Side-chain swaps in a minibinder against a cyanobacterial peptidylprolyl isomerase

The binder covers a patch of strands, with bordering helices and loops, on a peptidylprolyl isomerase from Cyanobacteriota. This surface mixes nonpolar side chains with charged residues and exposed backbone. Every structure and binding outcome described here is computed, not measured.

Target sequence: MTDNFITIDDQAISLKQAIGYLNTTGDLPKFIQRILYRHIIEQTLSQRLDIAVEPQQIEQAIVNFRVQNKLTDPSRFEEWLNSQNLSYDAFQKRVSESLRVELLKQKEIQAEARQYFNENKAALDRVVLSRIVVLAQTLATEIQQQLADGTATFEALAKQHSITNDSSVGGMMGTLQLGQLPPEIRQQLNGRSAGDIVGPLEVEGRYTILRIEQVLPAAYEGDLRKQLEERFFAQWLQNQLKDHEIKLNVE

Starting binder, 90 residues: MSFIDLSGSEDFIELMKEVSDFIDEYFPDLSEEKRFKLKYLFMLFYEKVSAGDGSYESVKEKIKEYLSSLGKENDEELDEFFDRIKELSR

The predicted pose of the binder on its target:
Amino acid sequence: MTDNFITIDDQAISLKQAIGYLNTTGDLPKFIQRILYRHIIEQTLSQRLDIAVEPQQIEQAIVNFRVQNKLTDPSRFEEWLNSQNLSYDAFQKRVSESLRVELLKQKEIQAEARQYFNENKAALDRVVLSRIVVLAQTLATEIQQQLADGTATFEALAKQHSITNDSSVGGMMGTLQLGQLPPEIRQQLNGRSAGDIVGPLEVEGRYTILRIEQVLPAAYEGDLRKQLEERFFAQWLQNQLKDHEIKLNVE
Amino acid sequence: MSFIDLSGSEDFIELMKEVSDFIDEYFPDLSEEKRFKLKYLFMLFYEKVSAGDGSYESVKEKIKEYLSSLGKENDEELDEFFDRIKELSR
């Protein structure tokens, strides 16, 4: 290790000092984990020649990168490569390796991640809710009747009567995963649609009226897919490490 | 976490109050349905910004398109409000 890992003004910070700082802040275990995961990925890919990417896929990924980063002008792309201290070949290799990691994930964990999604979809579904929470059952019934009759809006009744913080914003609770909700609430939302009013329900010693503003069924795509696959890939990487002896040798 | 305590974070409540005030000031003639949809879109923008999800730009464009479809044009004030929401997400 060099004595000059980072320079701030004329002061050198050694790699040993930097590791010490991470240890003091409690960040060292996570930092070490990232190193080990990267090492496992590189070792795995060096052995898995069946995980290969076609040249056309690499070219398309480069095009997508350039569009996304506003680098479609060849001169601007060349300047960007120079700013990154990258040749085109080095950049192309980096893109190829990233694609191979995605293929590795697909081959090793996607089936398991998709199975988890299918088995747990009910808890992963999301909903946008508004609520009115009151102490007395008679008041909740009266509110329900006014909503049914259309004599007051949900927002107005929430501002007037609801005891929760969201009363000041018309009862808006925002987007919630069904898994965050008590089972008795989840059961009442089953099969419901946007616009439906549910309740009064006795919840935690209070009487709650809900309006479903939107139903957001979970799909194995987008951010949820990325989160699940990252979770399962991290588990896979951790399993690869179980058979290895790991020692931290910092003096 | 109990259901009673599940939502209503101080940050979320502050956001929705500011959204309501902004809509009332710059788009006072919207129907309740249109006000709700606009509030929902601003909420979604905030949620994506708070999560570090770059697709918040897509939601921003949806808000602009929706307001344009209603004949409303307040681009400078709107851009300043998007910046304000980003500040609230910090």
């Amino acid at each position: 290790m060099t004595d000059n890992f980072i320079t701030i003004d004329d002061q050198a910070i050694s790699l040993k000092q930097a590791i010490g700082y991470l240890n003091t802040t409690g960040d060292l275990p996570k930092f070490i984990q990232r190193i080990l995961y990267r090492h496992i990925i590189e070792q795995t890919l060096s052995q898995r020649l069946d995980i290969a990417v076609e040249p056309q896929q690499i070219e398309q990924a480069i095009v997508n990168f350039r569009v996304q980063n506003k680098l479609t002008d060849p001169s601007r792309f060349e300047e960007w490569l120079n700013s990154q201290n990258l040749s085109y070949d080095a950049f192309q290799k980096r893109v190829s390796e990233s694609l191979r990691v995605e293929l590795l994930k697909q081959k090793e964990i996607q089936a398991e991640a998709r199975q988890y999604f299918n088995e747990n979809k009910a808890a992963l579904d999301r909903v946008v809710l508004s609520r009115i929470v009151v102490l007395a059952q008679t008041l909740a019934t009266e509110i329900q009747q006014q909503l049914a009759d259309g004599t007051a809006t949900f927002e107005a009744l929430a501002k007037q009567h609801s005891i929760t913080n969201d009363s000041s914003v018309g009862g808006m609770m925002g987007t919630l995963q069904l898994g965050q909700l008590p089972p008795e609430i989840r059961q009442q939302l089953n099969g419901r649609s946007a616009g439906d009013i549910v309740g009064p329900l006795e919840v935690e010693g209070r009487y709650t009226i809900l309006r479903i503003e939107q139903v957001l069924p979970a799909a194995y795509e987008g951010d949820l897919r990325k989160q699940l696959e990252e979770r399962f890939f991290a588990q896979w990487l951790q399993n690869q490490l179980k058979d290895h002896e790991i020692k931290l040798n910092v003096e | 976490m109990s259901f009673i305590d599940l939502s209503g974070s101080e940050d979320f409540i502050e956001l929705m109050k500011e959204v309501s005030d902004f809509i009332d000031e710059y788009f006072p003639d919207l129907s309740e349905e249109k006000r709700f949809k606009l509030k929902y879109l601003f909420m979604l923008f905030y949620e994506k910004v708070s999560a570090g999800d770059g697709s918040y730009e897509s939601v921003k464009e949806k808000i602009k398109e929706y307001l344009s479809s209603l004949g409303k044009e307040n681009d400078e004030e709107l851009d300043e409000f998007f910046d304000r929401i980003k500040e609230l997400s910090r």

The binder's N-terminal loop sets Phe3 among the target's Met173, Leu181, Pro182, Ile185, Val203, Thr208 and Leu210. Its first helix lies over target Val169 and Met172, and its second runs from target Thr153 to Thr175. Each variant is built on the baseline, meaning the best design so far.

1. With S2N, I4K and E47T, the binder is predicted to bind the target far less avidly. In the baseline, binder Ser2 grazes target Glu204, binder Ile4 rests against target Glu204 and Arg206, and binder Glu47 hydrogen-bonds to target Thr175. The variant cannot be placed reliably on the target, and no single swap can be blamed. The baseline stands.

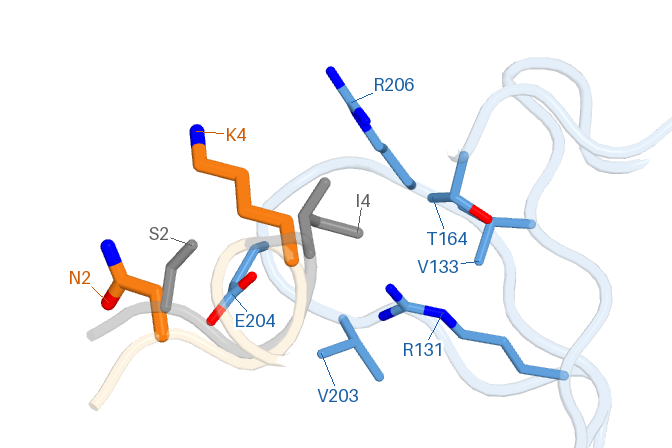
I4K and S2N near target Arg131, Glu204 and Arg206, with old side chains gray, new ones orange and target residues blue. The close-ups each come from a single predicted structure, whose polar contacts are dashed; some don't hold up in repeat predictions, and the text doesn't count them.

2. I4M leaves predicted binding essentially unchanged. Methionine keeps this loop position's backbone hydrogen bonds to target Arg131 and Glu204 and adds packing against Val133 and Val203, while binder Phe3 loses touch with target Leu210. The backbone bonds may matter more here than extra side-chain contact. The swap is not kept.

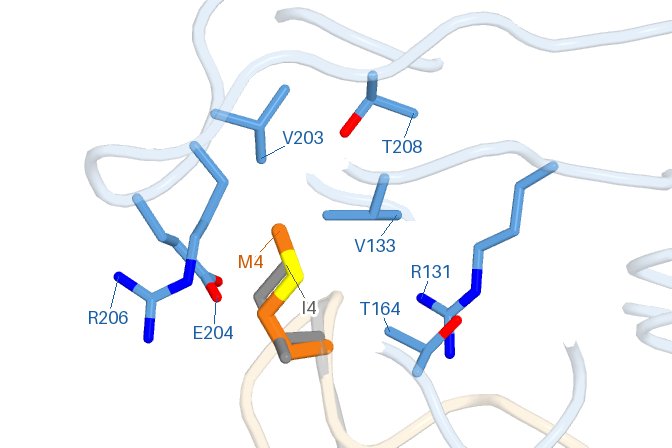
I4M beside target Arg131, Val133, Val203, Glu204 and Arg206.

3. The computed verdict on E47P is strongly detrimental. Binder Glu47, in the second helix, hydrogen-bonds to both the backbone and the side chain of target Thr175. Proline cannot reproduce those bonds and tends to disrupt helices, so either effect could explain why no dependable complex emerges. Glu47 stays.

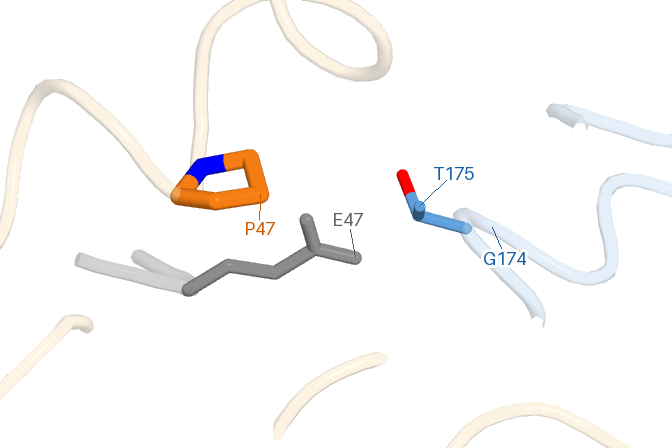
E47P opposite target Gly174 and Thr175.

4. Given F3N, I13L and Y40F, predicted binding drops sharply, and the binder's placement becomes uncertain. In the baseline, binder Phe3 fills the nonpolar pocket, binder Ile13 lies against target Asn165, Asp166 and Val169, and binder Tyr40 hydrogen-bonds to target Gln214. A small, polar asparagine seems a poor fit for that pocket, but the other swaps may contribute. None is kept.

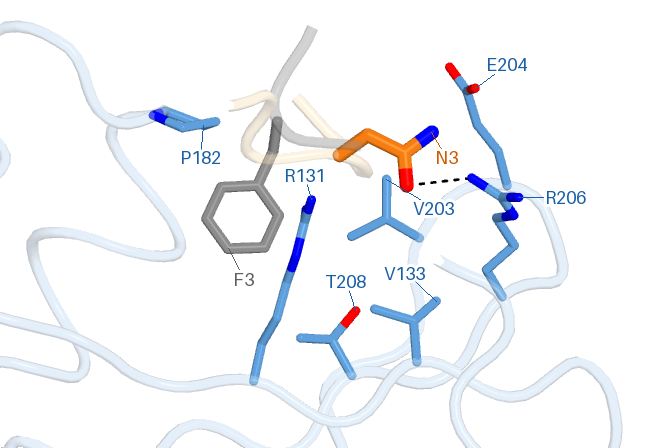
F3N among target Arg131, Pro182, Val203 and Thr208.

5. Our calculations indicate that F3L, R35Y and K39R together strongly disfavor complex formation. The swaps remove the ring from the pocket, replace an arginine that only brushes target Glu155, and alter the lysine that forms a salt bridge with it. Leucine may underfill the pocket, but with combined swaps and no trustworthy structure this is a guess. The baseline is unchanged.

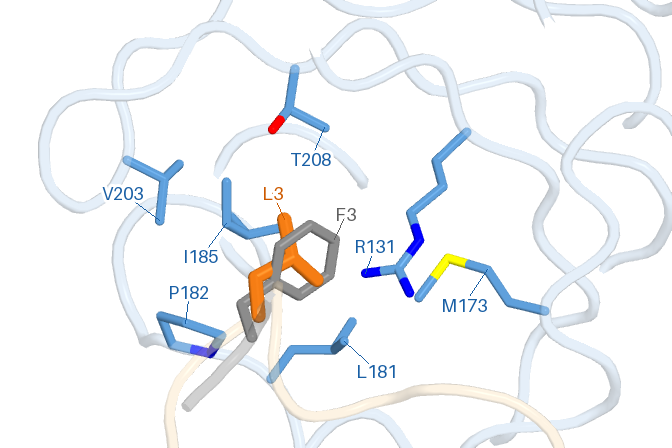
F3L among target Met173, Leu181, Pro182, Ile185 and Val203.

6. Carrying E47L, the modelled complex appears far less stable than the baseline, with no well-defined binding geometry. Leucine suits a helix, yet its side chain cannot hydrogen-bond to target Thr175. Taken with E47P, this points to the lost polar contacts as a cause, beyond any helix distortion. The swap is dropped.

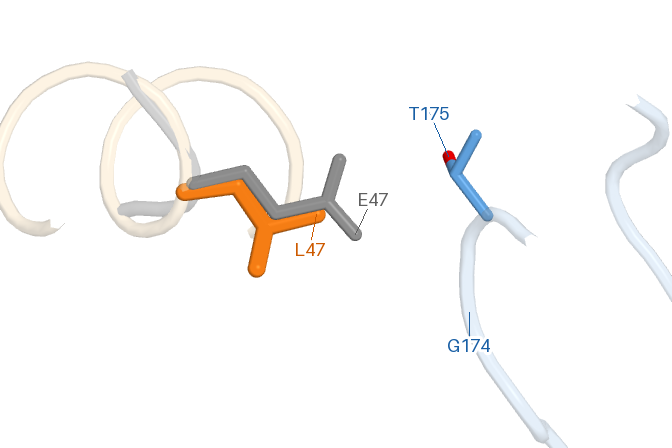
E47L near target Gly174 and Thr175, with the variant laid onto the earlier design's pose.

7. With Y26K, the binder is expected to bind more avidly. This position in the binder's first helix makes no lasting contact with the target as either tyrosine or lysine, so the contacts do not explain the gain. Y26K enters the baseline.

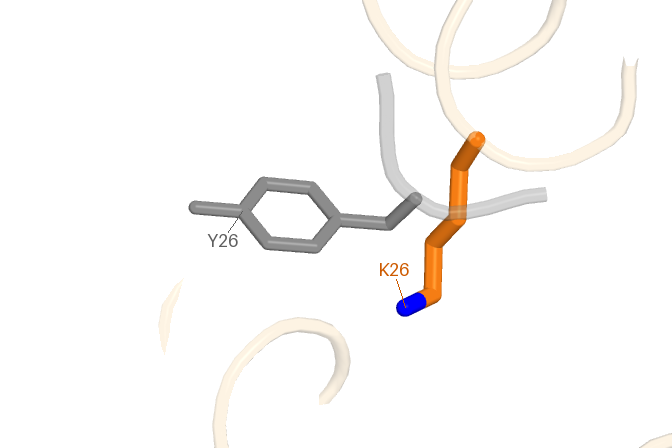
Y26K, with no target residue close enough to be drawn.

8. E32N leaves modelled binding about where it was. Binder Glu32, early in the second helix, touches and hydrogen-bonds to target Thr153, whereas asparagine hardly reaches it. That bond may be worth little, or its loss may be offset by removing a negative charge near target Glu155. The baseline keeps Glu32.

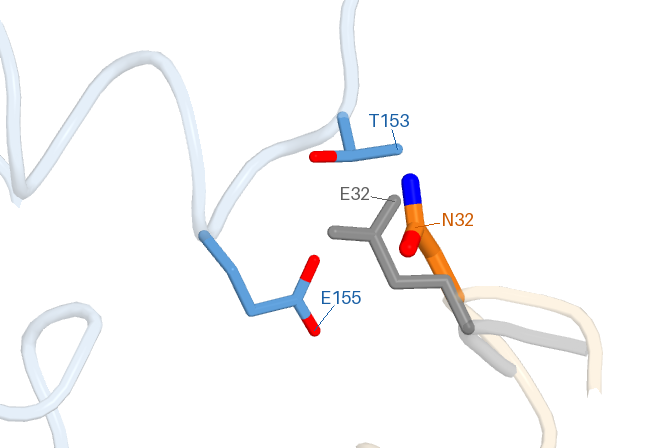
E32N beside target Thr153 and Glu155.

9. For F3L, K39R and E47Q, the computed verdict is strongly detrimental, and no credible docked arrangement results. The pocket packing, the salt bridge to target Glu155 and the hydrogen bonds to target Thr175 are all at stake. Each swap looks conservative, but F3L and K39R also appear in variant 5, so this says little about glutamine alone. All are discarded.

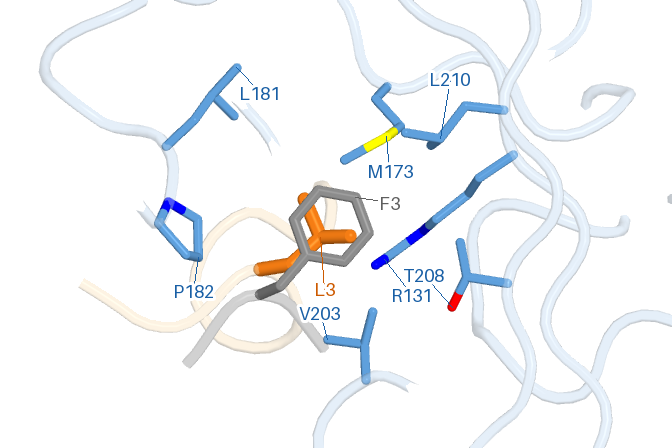
F3L surrounded by target Met173, Leu181, Val203, Thr208 and Leu210.

10. Predicted binding, given K39A, drops. Binder Lys39, in the second helix, pairs with target Glu155, although it also sits near the like-charged target Lys159. Alanine loses the salt bridge and only skims target Met172, and a new contact between binder Ser7 and target Met173 does not compensate. The bridge seems to outweigh the nearby repulsion, and Lys39 stays.

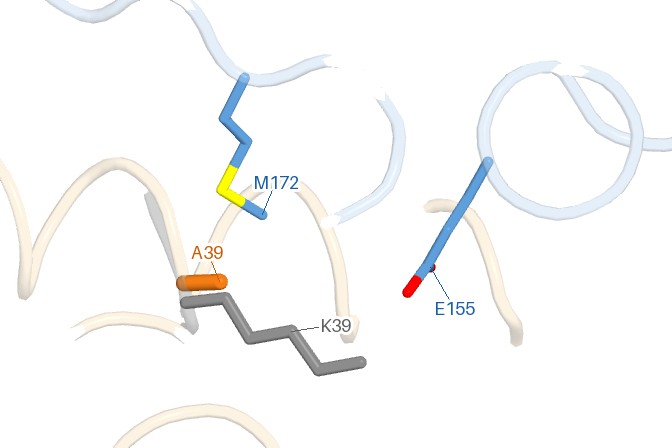
K39A near target Glu155 and Met172.

11. Our calculations indicate that K17M, E32Y and E47N heavily disfavor the complex, leaving its geometry unresolved. In the baseline, binder Lys17 makes only glancing contact with target Ser168 and Val169, and binder position 32 has already tolerated one swap. Disturbed bonding between binder position 47 and target Thr175 is thus the likeliest cause, though it is not isolated. The baseline stands.

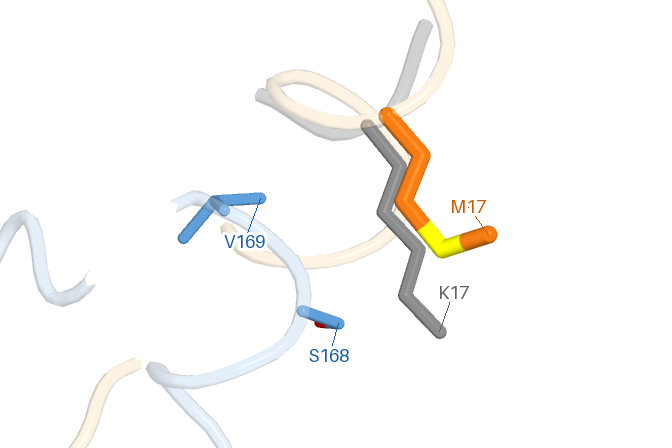
K17M next to target Ser168 and Val169.

12. Carrying F36W, the modelled complex appears more stable than the baseline. Binder Phe36, in the second helix, lies against target Met172 and Glu213. Tryptophan keeps both contacts, extends to target Glu155 and Gly170, and hydrogen-bonds to Glu213. Its broader ring and NH donor plausibly suit this partly nonpolar, partly acidic patch, even though binder Tyr40 loses its hydrogen bond to target Gln214. F36W is carried forward.

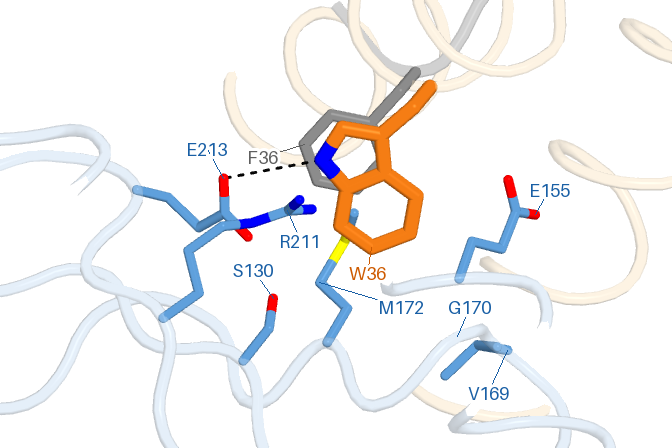
F36W among target Glu155, Gly170, Met172 and Glu213.

13. With L6W, the binder is predicted to bind much as before. Binder Leu6, in the N-terminal loop, touches the target only lightly. Tryptophan settles against target Met173 and Leu176 and gains a backbone hydrogen bond to Arg131, while binder Ile4 picks up target Val203. The contacts do not show why these additions bring no clear benefit. Leu6 stays.

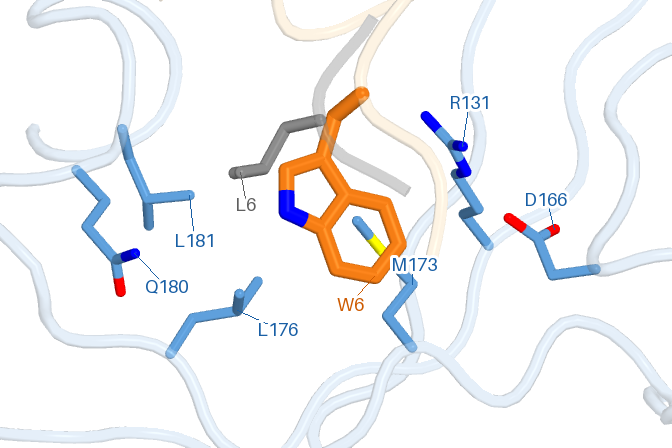
L6W near target Arg131, Met173 and Leu176.

14. M16K greatly weakens predicted binding. Binder Met16, in the first helix, rests on target Val169. Lysine keeps that contact and adds a hydrogen bond to the backbone of target Met172, but the salt bridge from binder Lys39 to target Glu155 disappears. That loss, together with a charge placed on a nonpolar patch, probably costs more than the new bond returns. The swap is rejected.

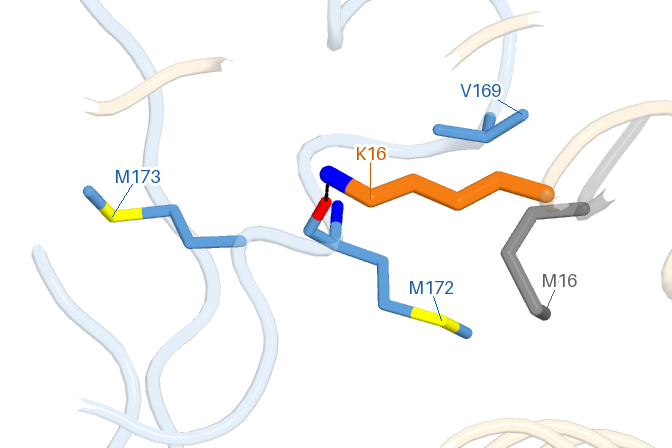
M16K against target Val169, Met172 and Met173.

15. Given F3Y, G8P and Y40V, predicted binding rises. Binder Tyr3 keeps the backbone bonds to target Arg131 and Glu204 and most of the pocket packing, giving up Met173 and Leu181 but hydrogen-bonding to Thr208. Where binder Gly8 only grazes target Asn165, proline makes a backbone hydrogen bond to it, meets target Asp166 and Met173, and may stiffen the loop. Binder Val40 retains target Glu213 but loses Val128. Elsewhere, binder Trp36, Glu47 and Asp53 gain packing against target Val169, Thr175 and Asp223, respectively. The credit cannot be divided, and all three swaps are kept.

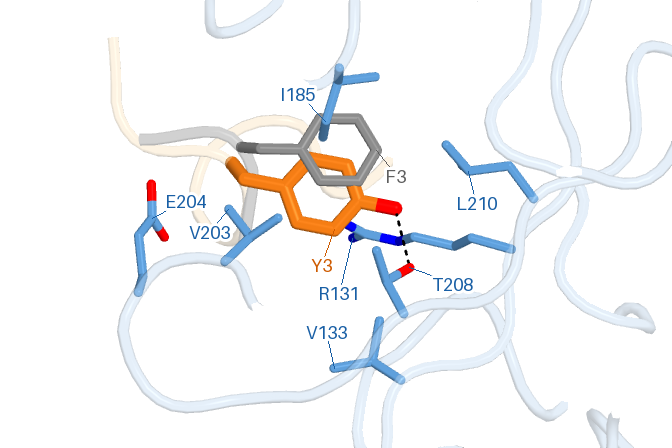
F3Y among target Arg131, Ile185, Val203, Thr208 and Leu210.

The best design overall is variant 15, which carries F3Y, G8P, Y26K, F36W and Y40V. It is predicted to bind far better than the start, with a confidently modelled interface.

Final binder: MSYIDLSPSEDFIELMKEVSDFIDEKFPDLSEEKRWKLKVLFMLFYEKVSAGDGSYESVKEKIKEYLSSLGKENDEELDEFFDRIKELSR

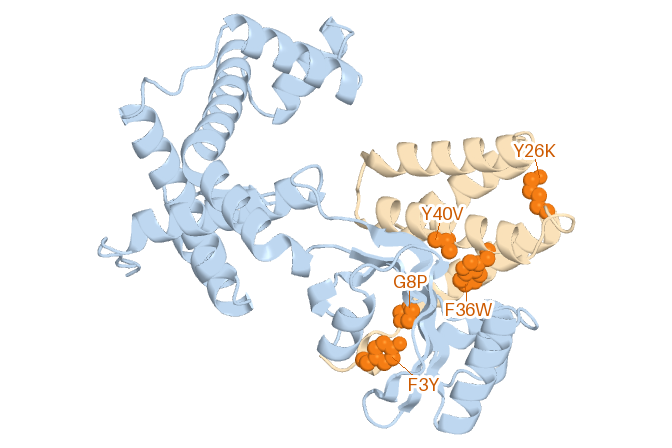
The whole final complex, with the target pale blue, the binder pale orange and side chains that differ from the start as orange spheres.

The predictions favor an aromatic ring at binder position 3, in the pocket lined by target Pro182, Ile185, Val203 and Leu210, with the loop backbone bonded to target Arg131 and Glu204. Along the binder's second helix, they favor tryptophan at 36 against target Met172 and Glu213, lysine at 39 opposite target Glu155, and glutamate at 47 on target Thr175. Nonpolar binder residues Phe12, Ile13, Met16 and Met43 cover the target from Val169 to Gly174, though only Met16 is tested alone. In the binder, Tyr3, Pro8 and Val40 are favored as a set, and Lys26 for reasons the interface does not reveal.

The predictions argue against replacing binder Glu47, putting lysine at 16 or trimming Lys39 to alanine. Smaller, nonaromatic residues at binder position 3 also fare badly, though always alongside other swaps. Extra contacts from positions 4 and 6 bring no clear predicted gain, so adding contacts does not by itself make a better design.